The target is a UPF0033 domain-containing protein from unclassified Euryarchaeota.

Target sequence: MSKVRRVDVLGFYCPVPVHEARRALNEMKEGEILEVISDDPETLHDIPALVARLNITLESVTENAGEFTFRLKNSEGKK

Starting antibody Fv, numbered sequentially along its heavy (H:) and light (L:) chains: VH: DVQLQESGPGLVKPSQSLSLTCSVTGYSITSRSYWNWIRQFPGNKLEWMGYITSEGYISYNPSLKNRVSITRDTSKNQFFLKLNSVTAEDTARYYCTRSRSQIWYWGQGTLVTVSA VL: DIVMTQSQKFMSTSVGDRVSITCKASQNILDLLAWYQQKPGQSPKLLIYSASNRFTGVPDRFTGSGSGTDFTLTINNMKSEDLADYFCQQGYMKPTTFGAGTKLELK

Here is the predicted structure of the unmutated complex.
């Protein structure tokens, strides 16, 4: 059972959402899940770039009414 | 190298709609950026009105909701401002801008006067 | 909305002076503040972004400092072409907001 942490960064401009996501991941253990909630479309580029840079897993990106939810697994990606 | 140029009527009557065009050269409006409208009132106060992104996402200043719409035509590399039900308080210089990574590029601005 | 306050509306100065223009945010905005110069009939020109980074082509006599809520634009060795309005802008939260400006004038 993986622990899920949520980071709410609604209303913020780049680079705040990606910085908060990176800070949260640095505090998390292997296999834990981070959910980042953003309404800044730059995160559609910045979060995947962060995932690639950290060599972790982006499990999903969903959108509802202009809000994006990124689900990141803090584990090495095999992709 | 990005250049932004505003165009549209300089005089609009109260209760009508203000419509402006931003023509962009040197950069595609579908390339990663925010495409904004900002206005400057007499007395120099600046107000962000809203944006459309390169992906087509829109955000408006809540102070203007229900009156403002921002659209684009990617084939002409242009984006547009419409402001409904104008009053004399909407008299301002209107700028289109491109923003990315905390850097903002400004057009030259166009004066719009709302008067009977 | 985040309120950006420039307490000095006008500043009298002389060529060669060191001039400091202040901007205060109503809450912590990290270093996400820009400074602009605007001359009559012209659009704002970016001077400083992210509190302290000079934009391309901006003379090194312009420096930005501060973080959190208190920010300063400093002009060393003031020149006549530096007579203008100066605005701050926060890029932390929507909507982006601006200071009311500080106008530099000759004594």
């Amino acid at each position: 059972m993986s622990k899920v942490r949520r980071v709410d960064v609604l209303g913020f401009y780049c680079p705040v959402p990606v910085h908060e996501a990176r800070r949260a991941l640095n505090e998390m253990k292997e296999g834990e899940i981070l959910e980042v909630i953003s309404d800044d479309p730059e995160t559609l580029h910045d979060i995947p770039a962060l995932v690639a840079r950290l060599n972790i897993t982006l499990e999903s990106v969903t959108e509802n009414a202009g809000e994006f939810t990124f689900r990141l697994k803090n584990s090495e990606g095999k992709k | 190298d990005v250049q932004l140029q505003e165009s549209g009527p300089g005089l609009v009557k109260p209760s009508q709609s203000l419509s402006l065009t931003c023509s962009v050269t040197g950069y595609s409006i579908t390339s990663r950026s925010y495409w904004n409208w900002i206005r400057q009132f007499p007395g120099n106060k600046l107000e962000w009105m809203g944006y459309i992104t390169s992906e087509g996402y829109i955000s408006y200043n809540p102070s203007l909701k229900n009156r403002v719409s921002i659209t684009r035509d990617t084939s002409k590399n242009q984006f547009f401002l419409k402001l409904n039900s104008v009053t004399a308080e909407d008299t301002a210089r209107y700028y289109c801008t491109r923003s990315r990574s905390q850097i903002w590029y400004w057009g030259q601005g166009t004066l719009v006067t709302v008067s009977a | 909305d985040i309120v950006m306050t420039q307490s000095q509306k006008f500043m009298s100065t002389s060529v060669g002076d060191r001039v400091s223009i202040t901007c205060k945010a109503s809450q912590n905005i990290l270093d996400l503040l820009a400074w602009y110069q605007q001359k009559p009939g012209q659009s704002p020109k970016l001077l400083i972004y992210s509190a302290s980074n000079r934009f391309t082509g901006v003379p090194d006599r312009f420096t930005g400092s501060g973080s959190g809520t208190d920010f300063t634009l400093t002009i060393n060795n003031m020149k006549s072409e530096d007579l203008a309005d100066y605005f701050c802008q926060q890029g932390y939260m929507k909507p982006t907001t601006f200071g009311a400006g500080t106008k530099l004038e000759l004594k």

All structures and effects on binding are computed rather than measured, and may be mistaken.

The first variant combines Y to L at position H:51, in CDR-H2, with L to I at position L:32, in CDR-L1. H:Y51 lies at the fringe of target Y13, D39 and P41, while L:L32 packs against target P15. Predicted binding is greatly reduced, and the starting design remains the template. No reliable pose emerges, and the loss cannot be assigned to either edit.

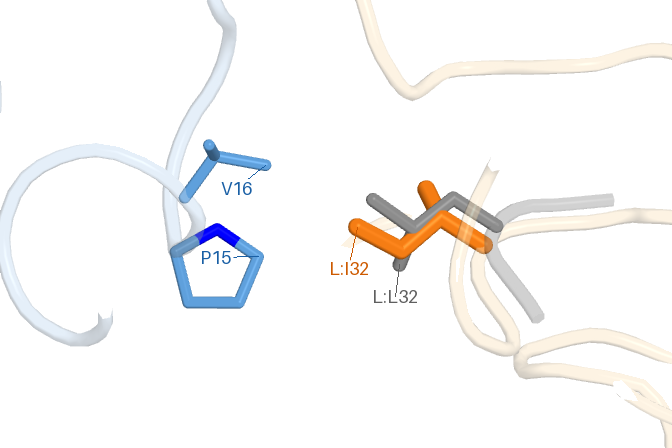
L to I at position L:32 beside target P15 and V16, with the old side chain gray, the new one orange and target residues blue. Dashes in these pictures mark polar contacts in a single prediction; the text follows the consensus of the predictions, so the two can differ.

Two CDR-L3 edits follow: G to L at position L:91 and K to E at position L:94. L:G91 only grazes target Y13. L:K94 packs on target G11 and Y13, hydrogen-bonds to the backbones of G11 and D39, and forms a salt bridge with D39. The calculation disfavors the pair and leaves the pose uncertain. Placing a carboxylate near D39 is a plausible cause, although the leucine may contribute.

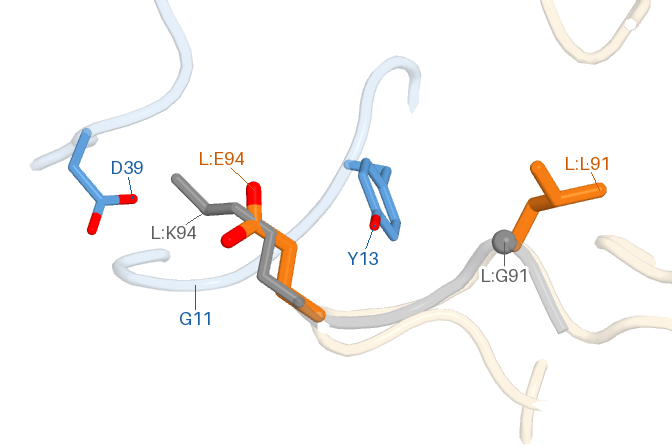
K to E at position L:94 and G to L at position L:91, with target G11, Y13 and D39.

The next variant pairs Y to F at position H:34, in CDR-H1, with M to K at position L:93, in CDR-L3. H:Y34 hydrogen-bonds to target D40 and packs on E42, and L:M93 rests on target F12. Predicted binding is improved, and both edits enter the template. H:F34 packs on D40 and P41, while L:K93 keeps the F12 contact. H:R100 gains a salt bridge with E42 as H:R32 loses one with target D46. Removing the hydroxyl may let the ring settle closer to P41, but this variant does not separate the edits.

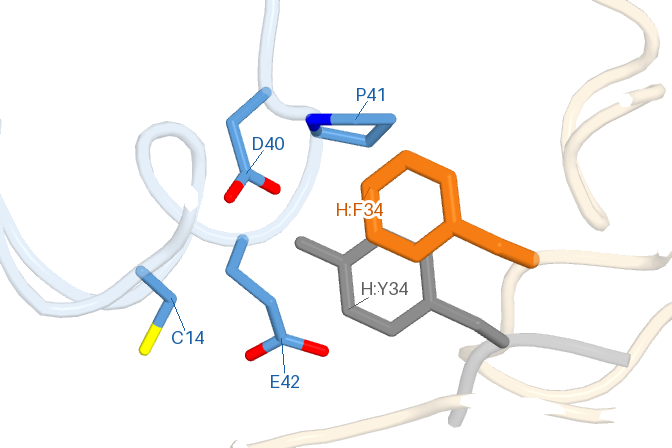
Y to F at position H:34, with target C14, D40, P41 and E42.

G to I at position L:91 adds a branched side chain where glycine scarcely reaches target Y13. Predicted binding is essentially unchanged, so the template keeps glycine. The isoleucine packs on Y13, and H:S101 gains contact with target C14, but H:E55 leaves target P41. These changes may offset each other.

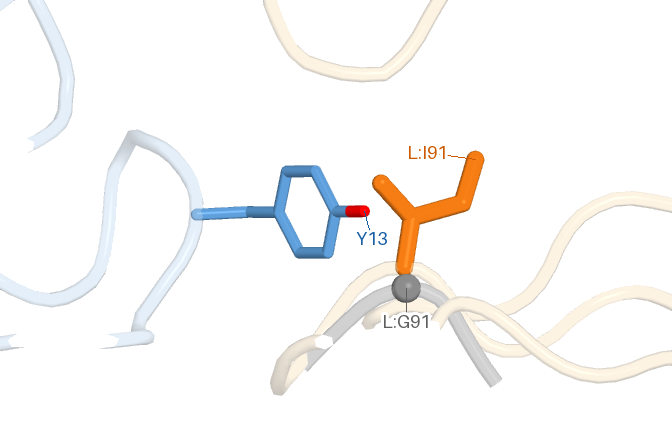
G to I at position L:91, with target Y13.

T to N at position L:96 alters a CDR-L3 residue that packs against target Y13. The edit is expected to enhance affinity and is carried forward. Asparagine retains the packing and adds a hydrogen bond to Y13, which now also touches H:F34. A small amide probably suits this site because it offers a polar partner to the tyrosine without crowding it.

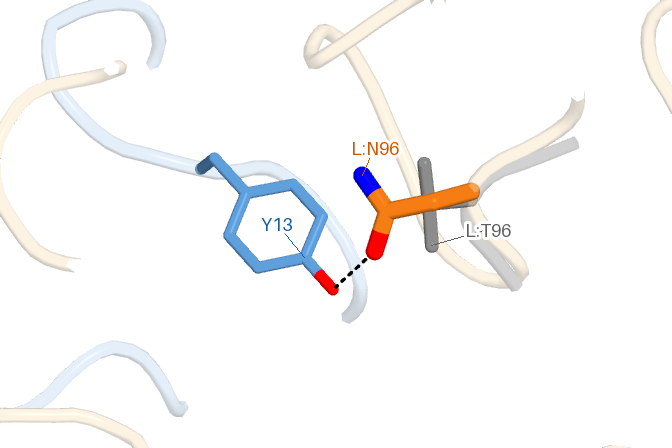
T to N at position L:96, with target Y13.

F to Y at position H:34 restores the hydroxyl to a ring that now packs on target Y13, D40 and P41. The predicted effect is negative, and phenylalanine stays. Tyrosine regains the hydrogen bond to D40 but trades packing on D40 and P41 for E42, and the salt bridge between H:R100 and E42 disappears. The hydrogen bond apparently does not repay this rearrangement. This single edit supports a contribution from H:F34 to the earlier paired gain.

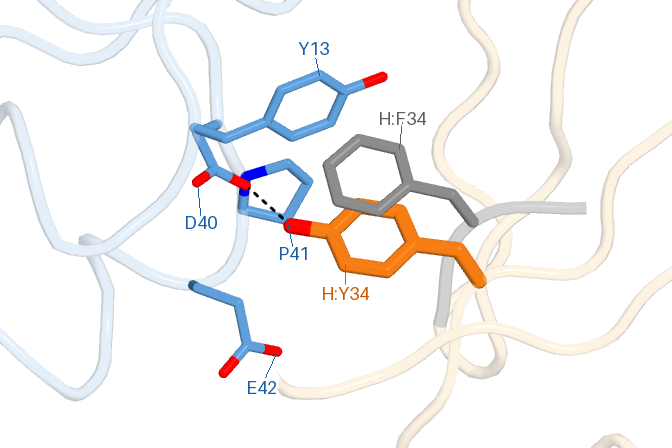
F to Y at position H:34, with target Y13, D40, P41 and E42.

In CDR-L3, Y to V at position L:92 replaces a residue that packs on target F12 and V16 and shares a backbone hydrogen bond with Y13. The calculation shows no clear preference, and the template is retained. Valine loses the packing but keeps the hydrogen bond, suggesting that the main chain matters more here than the ring.

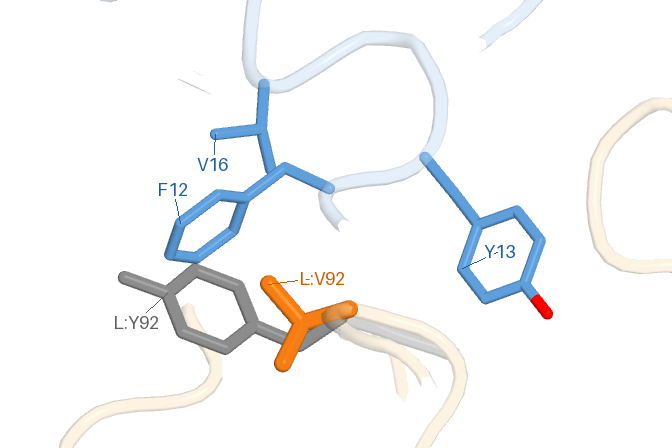
Y to V at position L:92, with target F12, Y13 and V16.

Another variant joins T to E at position H:53, in CDR-H2, with L to Y at position L:30, in CDR-L1. H:T53 packs on target P41, and L:L30 is only marginally in contact with target V16 and H19. The pair is strongly disfavored by the calculation and is dropped. H:E53 still packs on P41 and L:Y30 just reaches target E20, while H:F34 loses Y13 and D40. An added negative charge near target D40 and E42 could be responsible, but neither edit is tested alone.

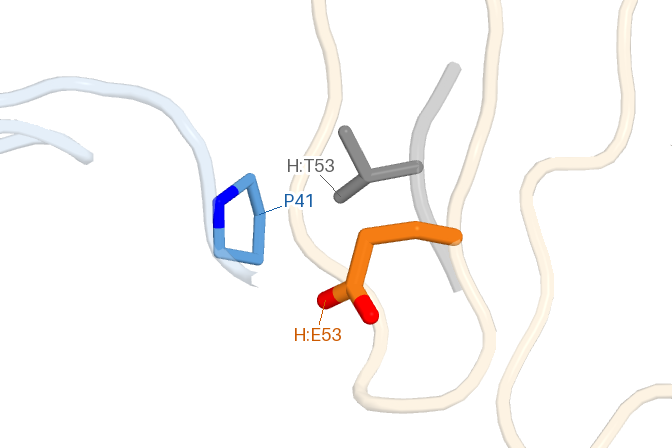
T to E at position H:53, with target P41.

G to Y at position L:91 is combined with Y to W at position L:92. The glycine lies at the edge of target Y13, and the tyrosine contacts F12, V16 and the Y13 backbone. Predicted binding falls sharply, leaving the template as it is. The complex has no dependable pose. Enlarging adjacent residues may crowd the loop, though their separate effects are unknown.

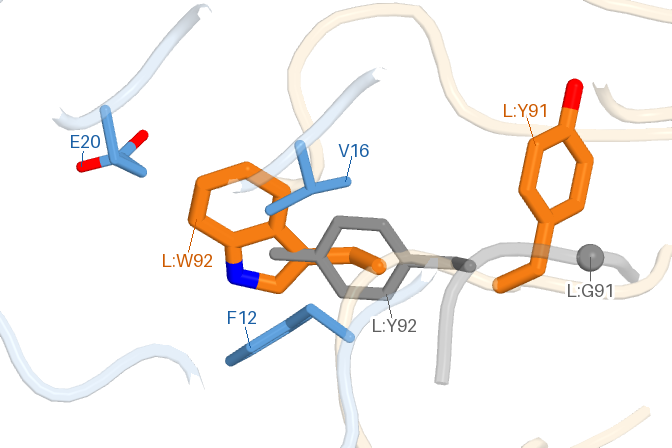
Y to W at position L:92 and G to Y at position L:91, with target F12, V16 and E20.

G to Q at position L:91 puts a flexible, polar side chain in place of the glycine bordering target Y13. This edit is expected to reduce affinity and is not kept. Glutamine hardly touches Y13, so the contacts do not explain the loss. It may pay a cost for burying its amide without gaining the packing that isoleucine provides.

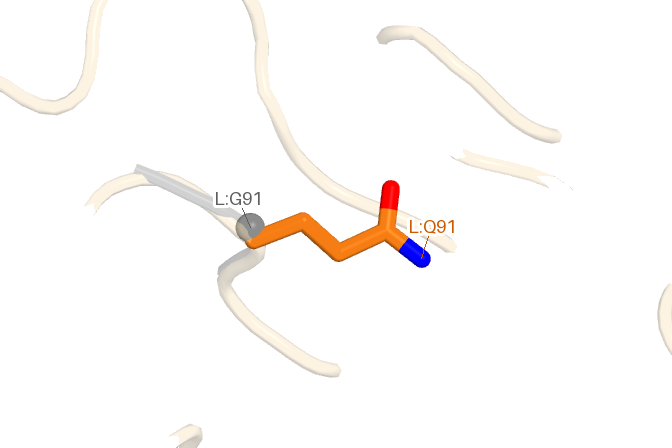
G to Q at position L:91, with no target residue near enough to be drawn.

F to H at position H:34 substitutes a smaller, more polar ring for the one packed on target Y13, D40 and P41. Predicted binding stays about level, and H:F34 remains. Histidine only brushes D40 and P41, but H:Y51 now packs on Y13 and may compensate.

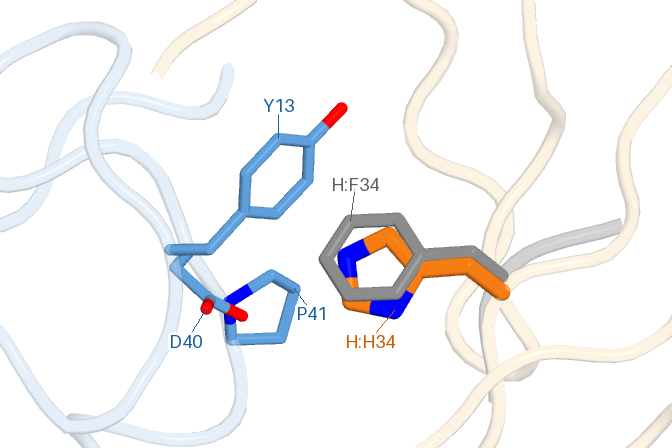
F to H at position H:34, with target Y13, D40 and P41.

K to N at position L:94 replaces the lysine that contacts target G11 and Y13 and pairs with D39. The predicted effect is strongly negative, so lysine is retained. No credible pose is obtained. Asparagine is shorter and uncharged, and probably cannot both lie along Y13 and engage D39.

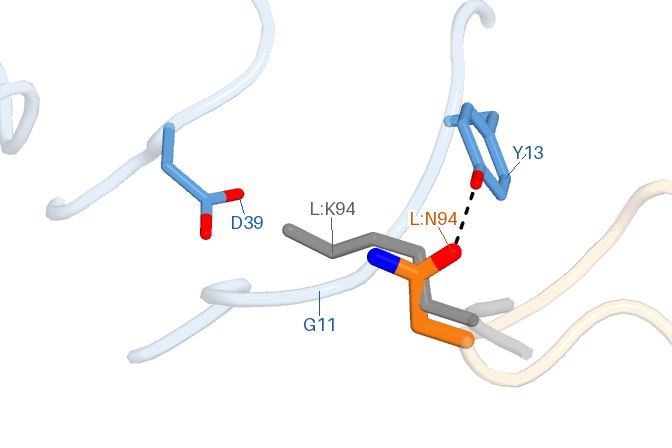
K to N at position L:94, with target G11, Y13 and D39.

Y to F at position L:92 removes the hydroxyl from the ring resting on target F12 and V16. The calculation is indifferent to the edit, and the template keeps tyrosine. Phenylalanine preserves the packing and the backbone hydrogen bond to Y13, so the hydroxyl appears dispensable.

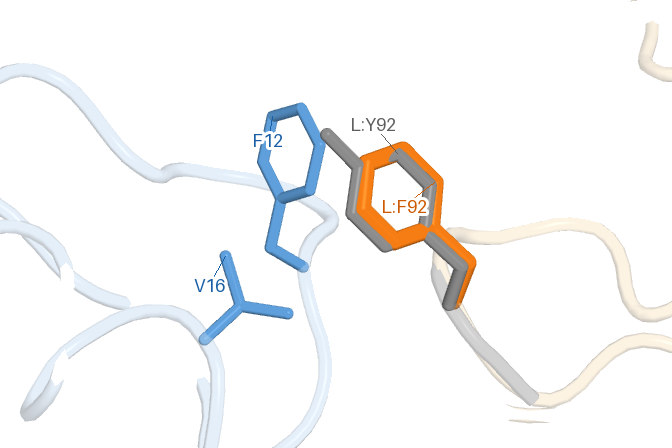
Y to F at position L:92, with target F12 and V16.

N to F at position L:96 exchanges the amide that packs on and hydrogen-bonds to target Y13 for an aromatic ring. A large reduction in affinity is expected, and L:N96 stays. Phenylalanine still packs on Y13, whose hydrogen bonds now go to H:S99 and H:S101. H:F34 loses target D40 and H:R100 loses E42, suggesting that the added bulk shifts the target against the heavy chain.

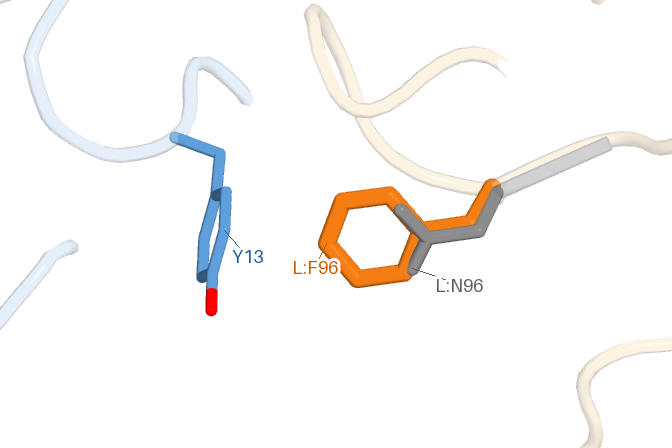
N to F at position L:96, with target Y13.

The next variant makes the same edit, Y to L, at positions H:57 and L:92. In CDR-H2, H:Y57 hydrogen-bonds to target E63 and packs on E63, A65, G66 and F68, while L:Y92 packs on F12 and V16. Predicted binding is broadly unchanged, and neither edit is adopted. H:L57 packs on D39 and G66, and L:L92 keeps F12 and the Y13 backbone bond. H:E55 picks up F68, so neighboring residues may make up for the lost contacts.

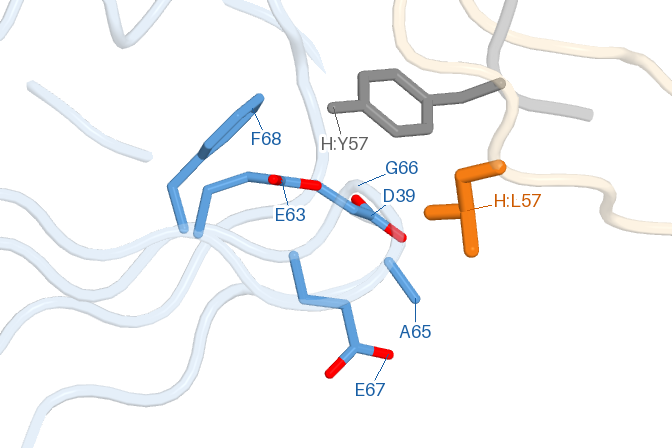
Y to L at position H:57, with target D39, E63, A65, G66, E67 and F68.

K to S at position L:94 shortens the side chain that runs past target G11 and Y13 to D39. The calculation heavily disfavors serine, and the template is unaltered. The pose is again unresolved. Together with the asparagine result, this suggests that a small polar group cannot replace lysine's reach and charge.

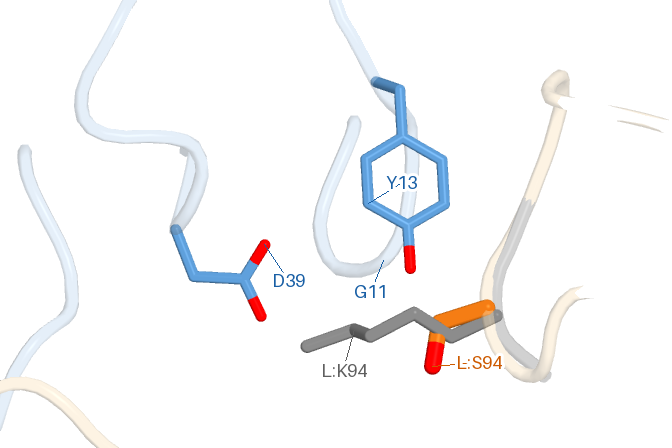
K to S at position L:94, with target G11, Y13 and D39.

F to A at position H:34 is paired with L to H at position L:30. H:F34 packs on target Y13, D40 and P41, whereas L:L30 sits at the margin of V16 and H19. Predicted binding is much reduced, and both edits are discarded. No pose can be trusted. Removing the ring may leave a cavity, but an effect of L:H30 cannot be excluded.

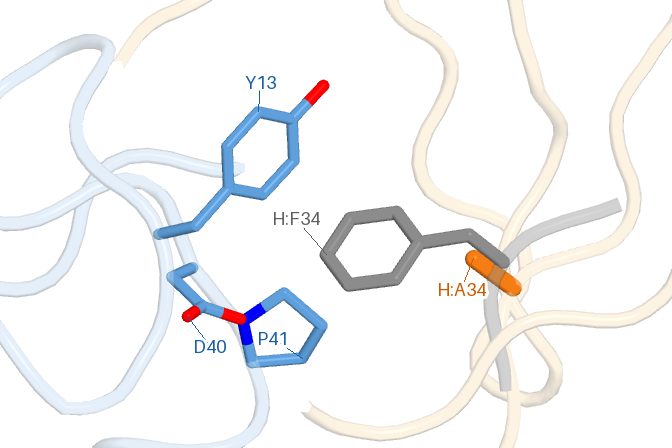
F to A at position H:34, with target Y13, D40 and P41.

T to Y at position H:53 enlarges a residue that packs on target P41. The predicted effect is positive, and the edit joins the template. Tyrosine packs on P41 and E42 and hydrogen-bonds to E42. H:R32 regains its salt bridge with target D46 and H:Y51 packs on P41, while H:F34 shifts from Y13 and D40 toward E42. A ring against the proline and a neutral donor for the carboxylate probably suit this acidic helix.

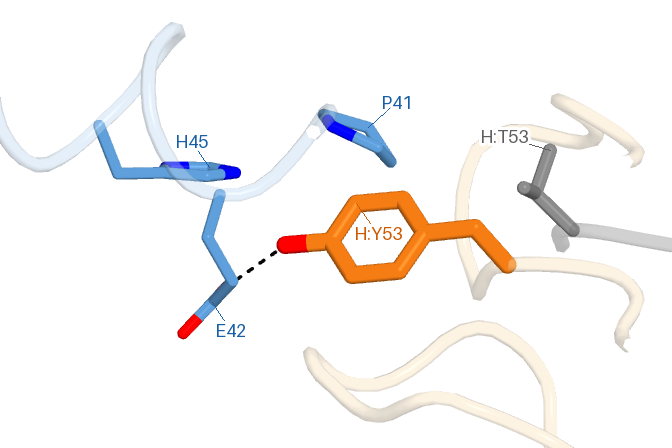
T to Y at position H:53, with target P41, E42 and H45.

This template is the best design overall. It carries H:F34, H:Y53, L:K93 and L:N96, has a confidently modelled interface, and shows greatly improved predicted binding relative to the start.

Final sequence: VH: DVQLQESGPGLVKPSQSLSLTCSVTGYSITSRSFWNWIRQFPGNKLEWMGYIYSEGYISYNPSLKNRVSITRDTSKNQFFLKLNSVTAEDTARYYCTRSRSQIWYWGQGTLVTVSA VL: DIVMTQSQKFMSTSVGDRVSITCKASQNILDLLAWYQQKPGQSPKLLIYSASNRFTGVPDRFTGSGSGTDFTLTINNMKSEDLADYFCQQGYKKPNTFGAGTKLELK

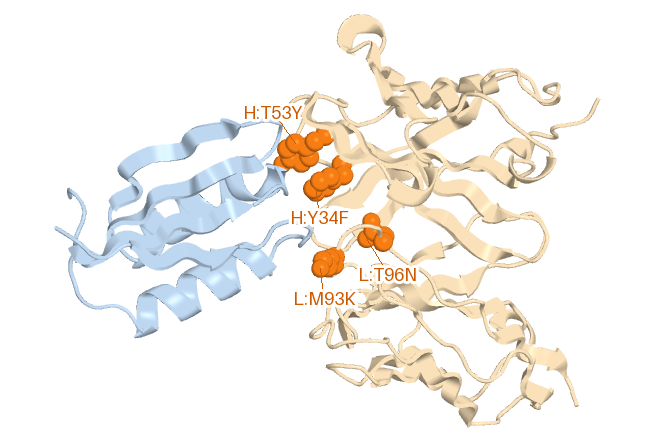
The final complex, with the target pale blue, the binder pale orange and side chains that differ from the start shown as orange spheres.

The predictions favor a binder that holds the target's G11 to V16 segment with CDR-L3 and the region from D39 to D46 mainly with the heavy chain. The clearest preferences are for lysine at L:94, reaching D39, and a small hydrogen-bonding amide at L:96, against Y13. L:92 supplies a backbone hydrogen bond to Y13 and accepts tyrosine, phenylalanine or valine, while L:K93 packs on G11 and F12 with no separately established benefit. Around P41 and E42, the calculation favors tyrosine at H:53 and phenylalanine at H:34, where histidine is also tolerated. H:R32 and H:R100 provide positive charge for the acidic helix, although neither is varied. H:Y57 covers E63 and F68 but appears replaceable.

The predictions argue against short, uncharged residues at L:94, phenylalanine at L:96, tyrosine at H:34 and glutamine at L:91, where glycine suffices. Acidic residues at H:53 or L:94, alanine at H:34 and adjacent large rings at L:91 and L:92 also appear unfavorable, though that evidence comes only from paired edits.